# Mutating a minibinder against a Streptomyces SUKH-3 domain-containing protein

Target sequence: MDISPEAQQILSASGWTPESFDEKLAEELVGQLHKAQRRRREAATHAFPEAIRALATYGGIAVPARGPGDTAYRDGFTLTPVDGLTSETALQELRQLTVDEEYFFPIGAIPDIHGKLLISDHGKVVMYGPNGYFLVGNSMNEALNNLIAGVEPGEFF

Starting binder sequence: SDEEAEELLALFDRAIALARERGEEDQLEFFTYLRDLFLRRYEESDDPAAEARGSWFQRVFLKRFLERVA

A model of the two together, with the target as the first chain:
Amino acid sequence: MDISPEAQQILSASGWTPESFDEKLAEELVGQLHKAQRRRREAATHAFPEAIRALATYGGIAVPARGPGDTAYRDGFTLTPVDGLTSETALQELRQLTVDEEYFFPIGAIPDIHGKLLISDHGKVVMYGPNGYFLVGNSMNEALNNLIAGVEPGEFF
Amino acid sequence: SDEEAEELLALFDRAIALARERGEEDQLEFFTYLRDLFLRRYEESDDPAAEARGSWFQRVFLKRFLERVA
Repeated sequence: MDISPEAQQILSASGWTPESFDEKLAEELVGQLHKAQRRRREAATHAFPEAIRALATYGGIAVPARGPGDTAYRDGFTLTPVDGLTSETALQELRQLTVDEEYFFPIGAIPDIHGKLLISDHGKVVMYGPNGYFLVGNSMNEALNNLIAGVEPGEFF
Repeated sequence: SDEEAEELLALFDRAIALARERGEEDQLEFFTYLRDLFLRRYEESDDPAAEARGSWFQRVFLKRFLERVA
């Protein structure tokens, strides 16, 4: 799925371009997450290819809240793994709830609603919140389109 | 609309009361925070009806909690 015109406009205002791909930044962001996990005495989450590609393309972006959208509020979000720091127990729960036992990697957050954003090794983007899990998109691009337009997430399970 | 906002606030009030009754302090704090956030956004909004319609995450969080404690 392609990035929508609206999402491209919002992302470009944050310094992103269609050619953005920064592997060094992705490695730095993963390192920050692993450092935080070590401080919590938890295992380092494996940075599979889907996570690396998402972070190399979109890592470090922050989009402010922009009010009501198409079907949901356009909450602000960040794409910084440490902001989505998720306990080892929660990551295991997410894996066990998927049909294919997909692995998840933290990629960001929706701070105002205490949401964590994670990507799976199948490329799905999920929001993990205090009261459940939600499918934001079946790909990173779809998820960004939905978050930026303010489209209600789908049912994950 | 004002009806959608009233419905959401009623869900908040019910969830807060149940969280307090059951001693779920984390949920009590969370829903109190979300209620205050909604009220600030609603009262400050140029389009309060759109604000009430757009509080999707809040509604789902409330409904899932209420279903769990039912």

All structures here are predicted, and every verdict on binding is computed from them rather than measured.

## D13A + R53Q + F57Y

Predicted affinity is higher with D13A + R53Q + F57Y, which becomes the baseline. In binder helix 4, Y57 retains phenylalanine's packing against target I113, M127 and P153 and also reaches I110 and F134. Neither A13 nor Q53 steadily contacts the target, so this broader packing is a plausible cause, although the mutations are not tested separately.

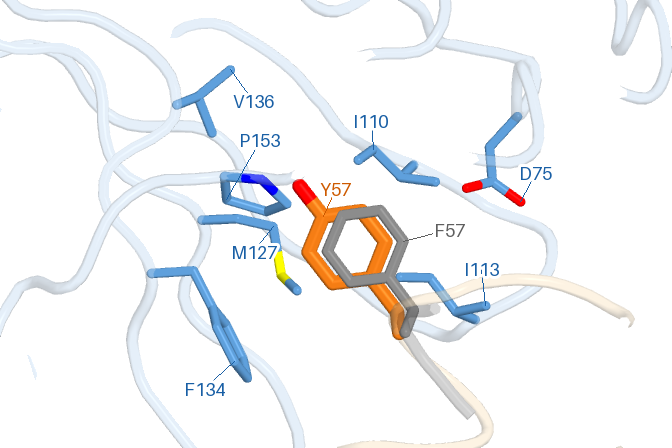
F57Y near target I113, M127 and F134, with the old side chain gray, the new one orange and target residues blue. Dashes in these pictures mark polar contacts in a single prediction; the text follows the consensus of the predictions, so the two can differ.

## Q27G

Q27G is predicted to diminish binding sharply and is discarded. Q27, in binder helix 2, hydrogen-bonds to target N131, whereas the mutant cannot be placed reliably on the target. Glycine removes the bonding side chain and may also destabilize the helix.

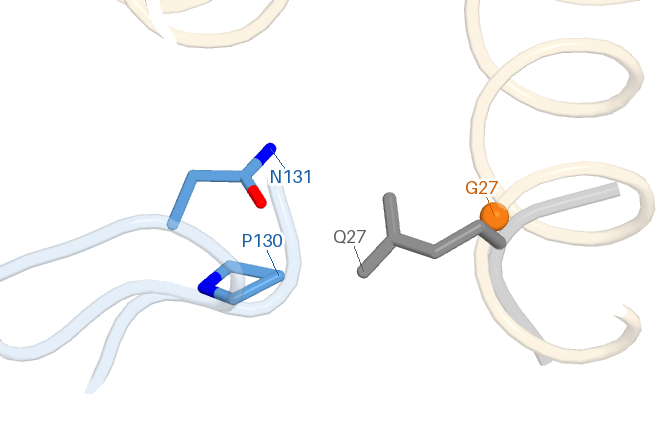
Q27G beside target P130 and N131.

## W56R + R64N

By the score, W56R + R64N is far inferior, so the baseline stands. In binder helix 4, W56 lies against target A72, F134, E152 and P153, and binder R64 also rests on target F134. The candidate has no dependable docking geometry, so lost packing is only a possible explanation.

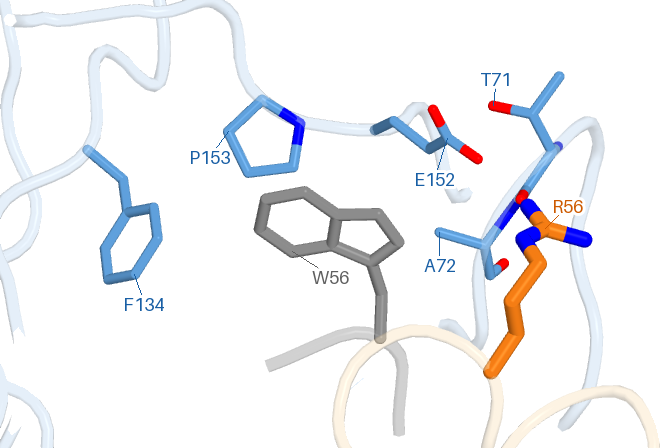
W56R overlaid on the baseline pose, near target A72, F134, E152 and P153.

## E43R + W56R + R64N

E43R + W56R + R64N is predicted to be strongly deleterious and is dropped. E43, in binder helix 2, has no persistent target partner. Reversing its charge fails to rescue the other two mutations, and the binder's placement remains uncertain.

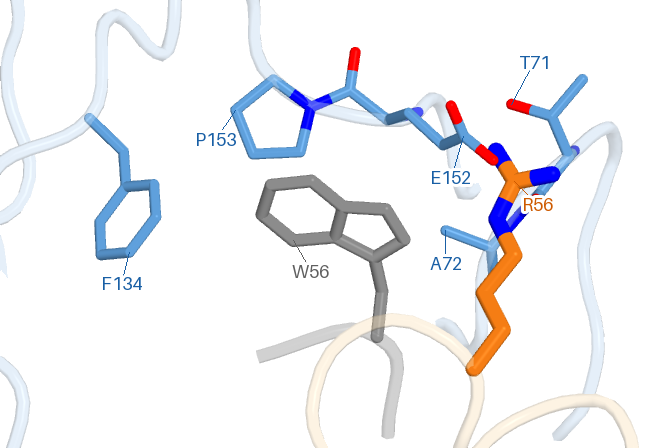
W56R superimposed on the baseline pose, beside target T71, F134 and E152.

## Y33T + G54M + S55I

Predicted affinity is much lower for Y33T + G54M + S55I, which is set aside. In the baseline, Y33 of helix 2 packs against target D112 and H114 and hydrogen-bonds to the D112 backbone. In the binder's loop, G54 grazes target Y73 and S55 hydrogen-bonds to target D75. Bulkier residues may distort this loop, but no reliable complex emerges to show it.

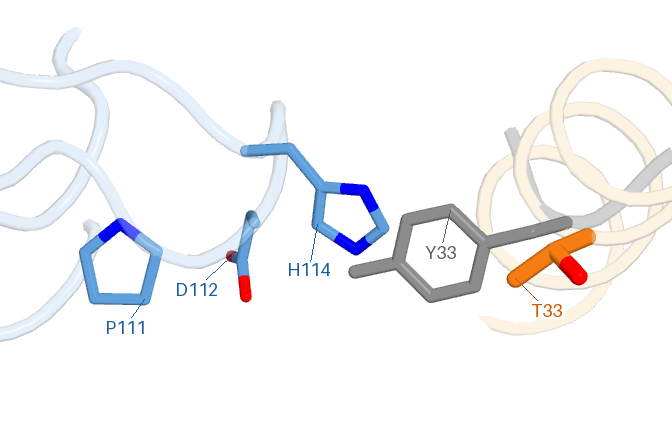
Y33T laid onto the baseline pose, near target P111, D112 and H114.

## Q27S + E51L + F61Y

The candidate Q27S + E51L + F61Y is inferior by the score and is not kept. Binder S27 preserves the hydrogen bond to target N131. In binder helix 3, L51 packs against target P68 and Y73 but lacks glutamate's hydrogen bond to the latter. Binder Y61 gains target G132 while losing I113, M127, G129 and P130. That reduced packing may contribute to the decline.

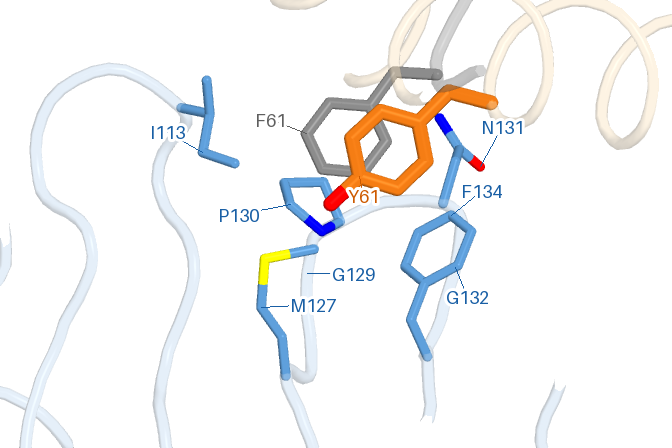
F61Y among target I113, M127, N131 and F134.

## Y33S + F61Q

Y33S + F61Q is predicted to boost binding and is carried forward. Binder S33 gives up tyrosine's contacts for a hydrogen bond to target H114. Binder Q61 exchanges broad aromatic packing for hydrogen bonds to the side chain and backbone of target N131. Elsewhere, binder R41 regains the starting design's salt bridge to target D75. Well-placed polar groups may compensate for the lost rings, though neither mutation can be credited alone.

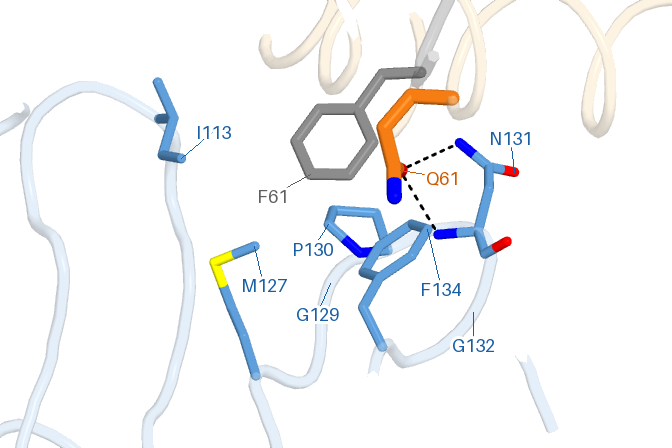
F61Q beside target G129, P130, N131 and G132.

## R41L + V60F + R64G

With R41L + V60F + R64G, predicted affinity is far lower, and the baseline is retained. Leucine in binder helix 2 cannot reproduce R41's salt bridges to target D75 and D112 or its hydrogen bond to target Y73. Binder F60 still meets target F134, but binder G64 loses that contact and the hydrogen bond to the target N131 backbone. Removing the arginines' polar anchors probably contributes.

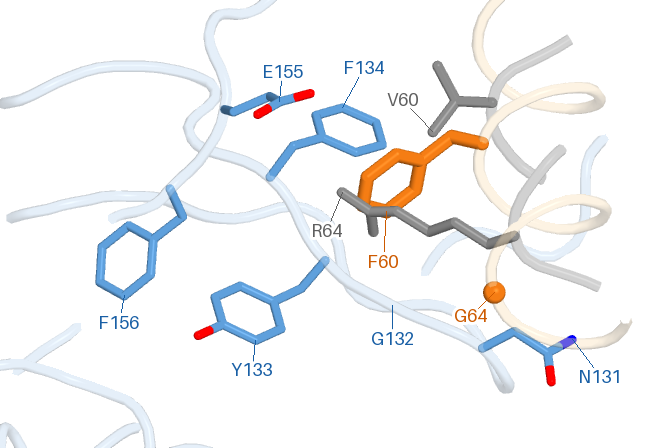
V60F and R64G near target N131, G132 and F134.

## W56R + Y57P + V60A

W56R + Y57P + V60A is predicted to diminish binding greatly and is rejected. All three original binder residues pack against target F134, and Y57 now also hydrogen-bonds to the target I113 backbone. The mutant finds no trustworthy placement. Proline cannot supply that bond and may disturb binder helix 4.

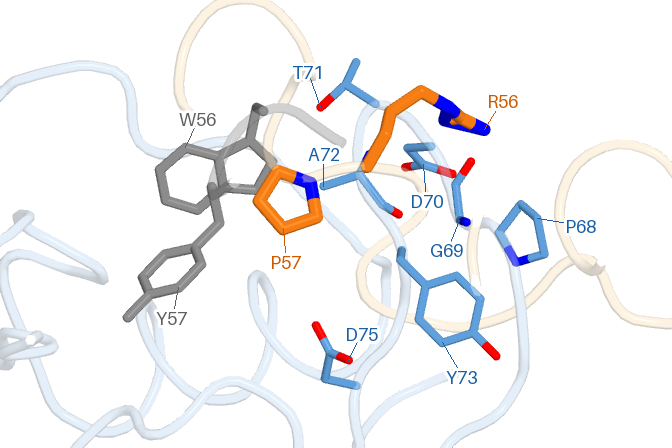
Y57P and W56R overlaid on the baseline pose, with target A72, Y73 and D75.

## E51Q + Q61F + F65Y

The score rates E51Q + Q61F + F65Y far inferior, leaving the baseline in place. Binder Q51 only brushes target P68 and Y73, where glutamate packs, and binder position 65 remains marginal. Restoring binder F61 recovers packing against target M127 and F134 but sacrifices glutamine's hydrogen bonds to target N131. This supports a preference for glutamine in this background, without isolating it.

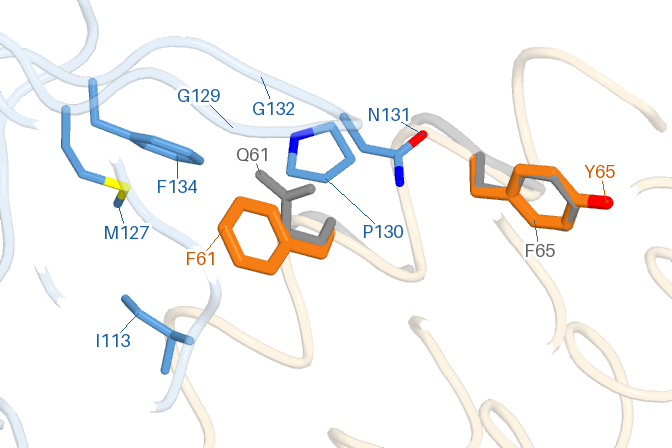
Q61F and F65Y near target M127, N131 and F134.

## W56R + K63R + R64N

W56R + K63R + R64N is predicted to be beneficial and becomes the baseline. Binder R56 trades most of tryptophan's packing for a salt bridge to target E152 and hydrogen bonds to E152 and the P153 backbone. Binder R63 forms a salt bridge to target E155, where lysine has no steady partner. Binder N64 keeps the bond to the target N131 backbone.

The arginines appear to complement this acidic target loop. Since W56R + R64N fares badly on the earlier baseline, its acceptance here may depend on K63R, on Y33S + F61Q, or on both.

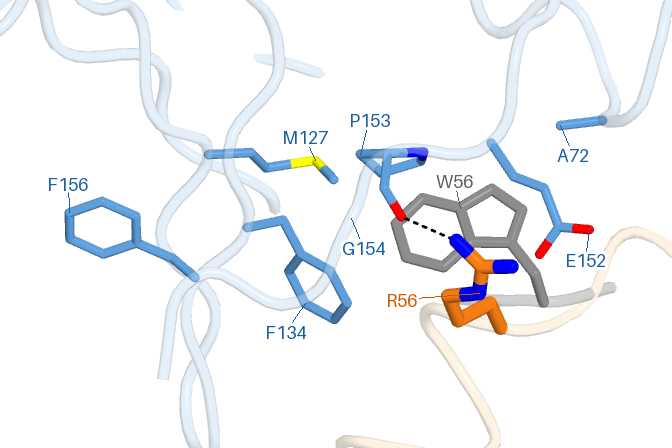
W56R beside target F134, E152 and P153.

## F30M + Q53H

Predicted affinity is markedly lower with F30M + Q53H, so neither is kept. In binder helix 2, M30 touches target H114 and P130 as phenylalanine does, while binder loop position 53 stays out of contact. However, binder S33 loses its hold on target H114, and binder Y57 its hydrogen bond to target I113. The rigid ring may help position these interactions, though H53 could also be responsible.

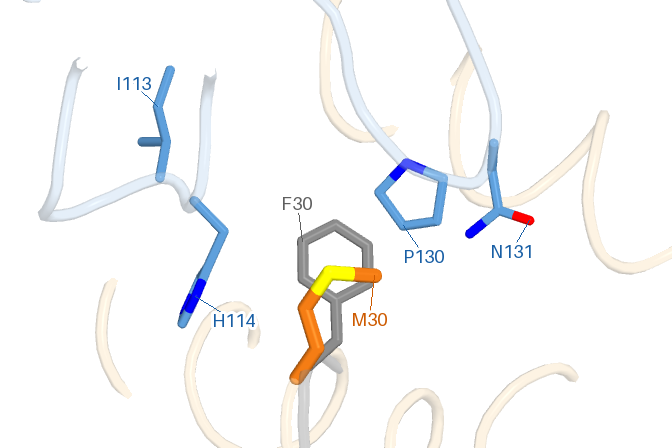
F30M next to target H114 and P130.

## S1M

S1M is superior by the score and joins the baseline. Neither serine nor methionine at the binder's N-terminus steadily touches the target, so the contacts do not explain the gain.

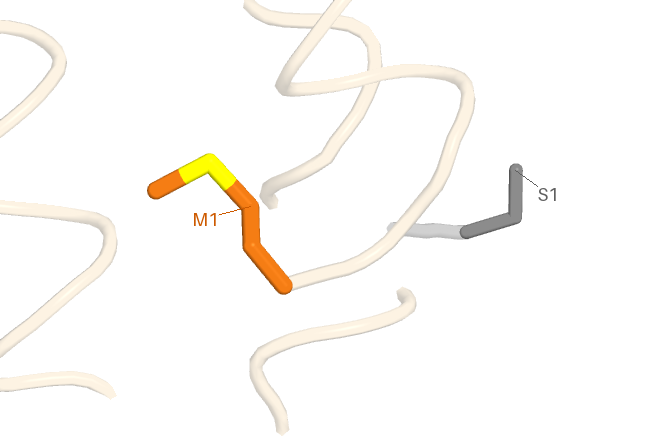
S1M with the old binder laid onto the new pose and no target residue close enough to draw.

## L8V + E43R + A70Q

L8V + E43R + A70Q is predicted to be roughly neutral and is not adopted. These positions lie in binder helix 1, helix 2 and the C-terminus. None engages the target steadily before or after mutation, consistent with the outcome.

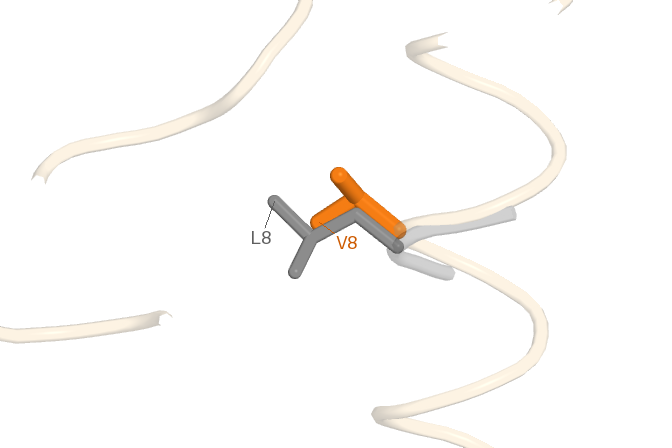
L8V, with no target residue near enough to show.

## E51R + S55M + A70Q

Predicted affinity is essentially unchanged by E51R + S55M + A70Q, and the baseline stays. Binder E51 and S55 by now only graze target P68 and E152, respectively, and none of the new side chains makes lasting contact. Small gains around target P68 may offset losses at target E152 and E155.

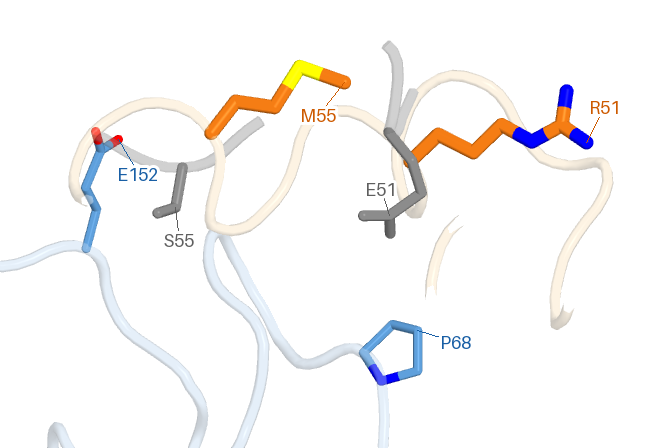
E51R and S55M with target P68 and E152.

## Y57L

Y57L is predicted to be deleterious and is discarded. Binder L57 still packs against target M127 and F134, but loses target I113 and G129, including the hydrogen bond to the I113 backbone. This single mutation suggests that tyrosine's reach and hydroxyl offer more than hydrophobicity alone.

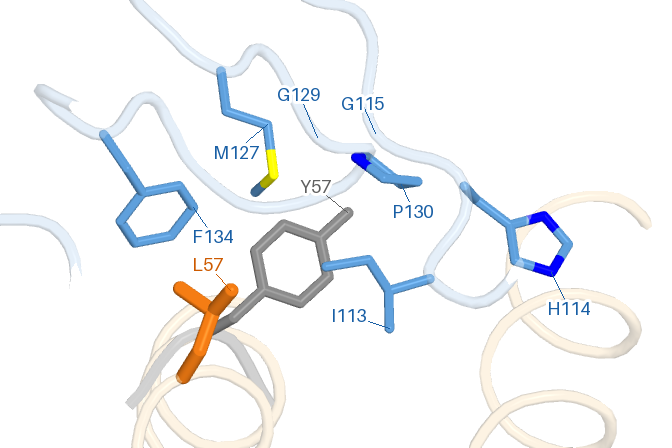
Y57L among target I113, M127, G129 and F134.

## The resulting design

The best design carries S1M + D13A + Y33S + R53Q + W56R + F57Y + F61Q + K63R + R64N. Its predicted affinity is far higher than the starting binder's, and its interface is modelled with confidence.

Final sequence: MDEEAEELLALFARAIALARERGEEDQLEFFTSLRDLFLRRYEESDDPAAEAQGSRYQRVQLRNFLERVA

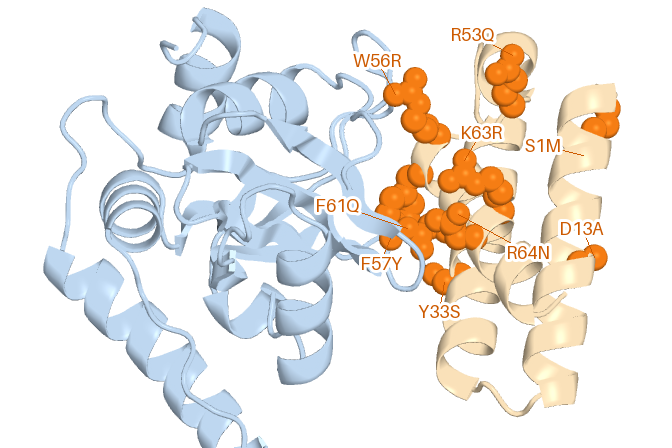
The final complex, with the target pale blue, the binder pale orange and side chains that differ from the start as orange spheres.

## What the predictions favor

Binder helices 2 and 4 carry the interface. In helix 4, the predictions favor tyrosine at 57 against the target's hydrophobic I113, M127 and F134, with valine retained alongside at 60. Arginines at binder positions 56 and 63 pair with target E152 and E155, while amide side chains at 61 and 64 hydrogen-bond to the target backbone around N131.

In binder helix 2, the favored arrangement has a hydrogen-bonding residue at 27 for target N131, phenylalanine at 30 against target H114 and P130, and serine at 33 for target H114. Leucines at 34 and 37, never varied, touch target I113 and D112, and arginine at 41 pairs with target D75.

Single mutations argue against glycine at binder position 27 and leucine at 57. Combined mutations caution, less directly, against proline at 57, methionine at 30, leucine at 41, glycine at 64 and a bulky residue at 54. Arginine at 56 is predicted to boost binding only in a candidate that also has S33, Q61, R63 and N64, so it is best kept with those partners.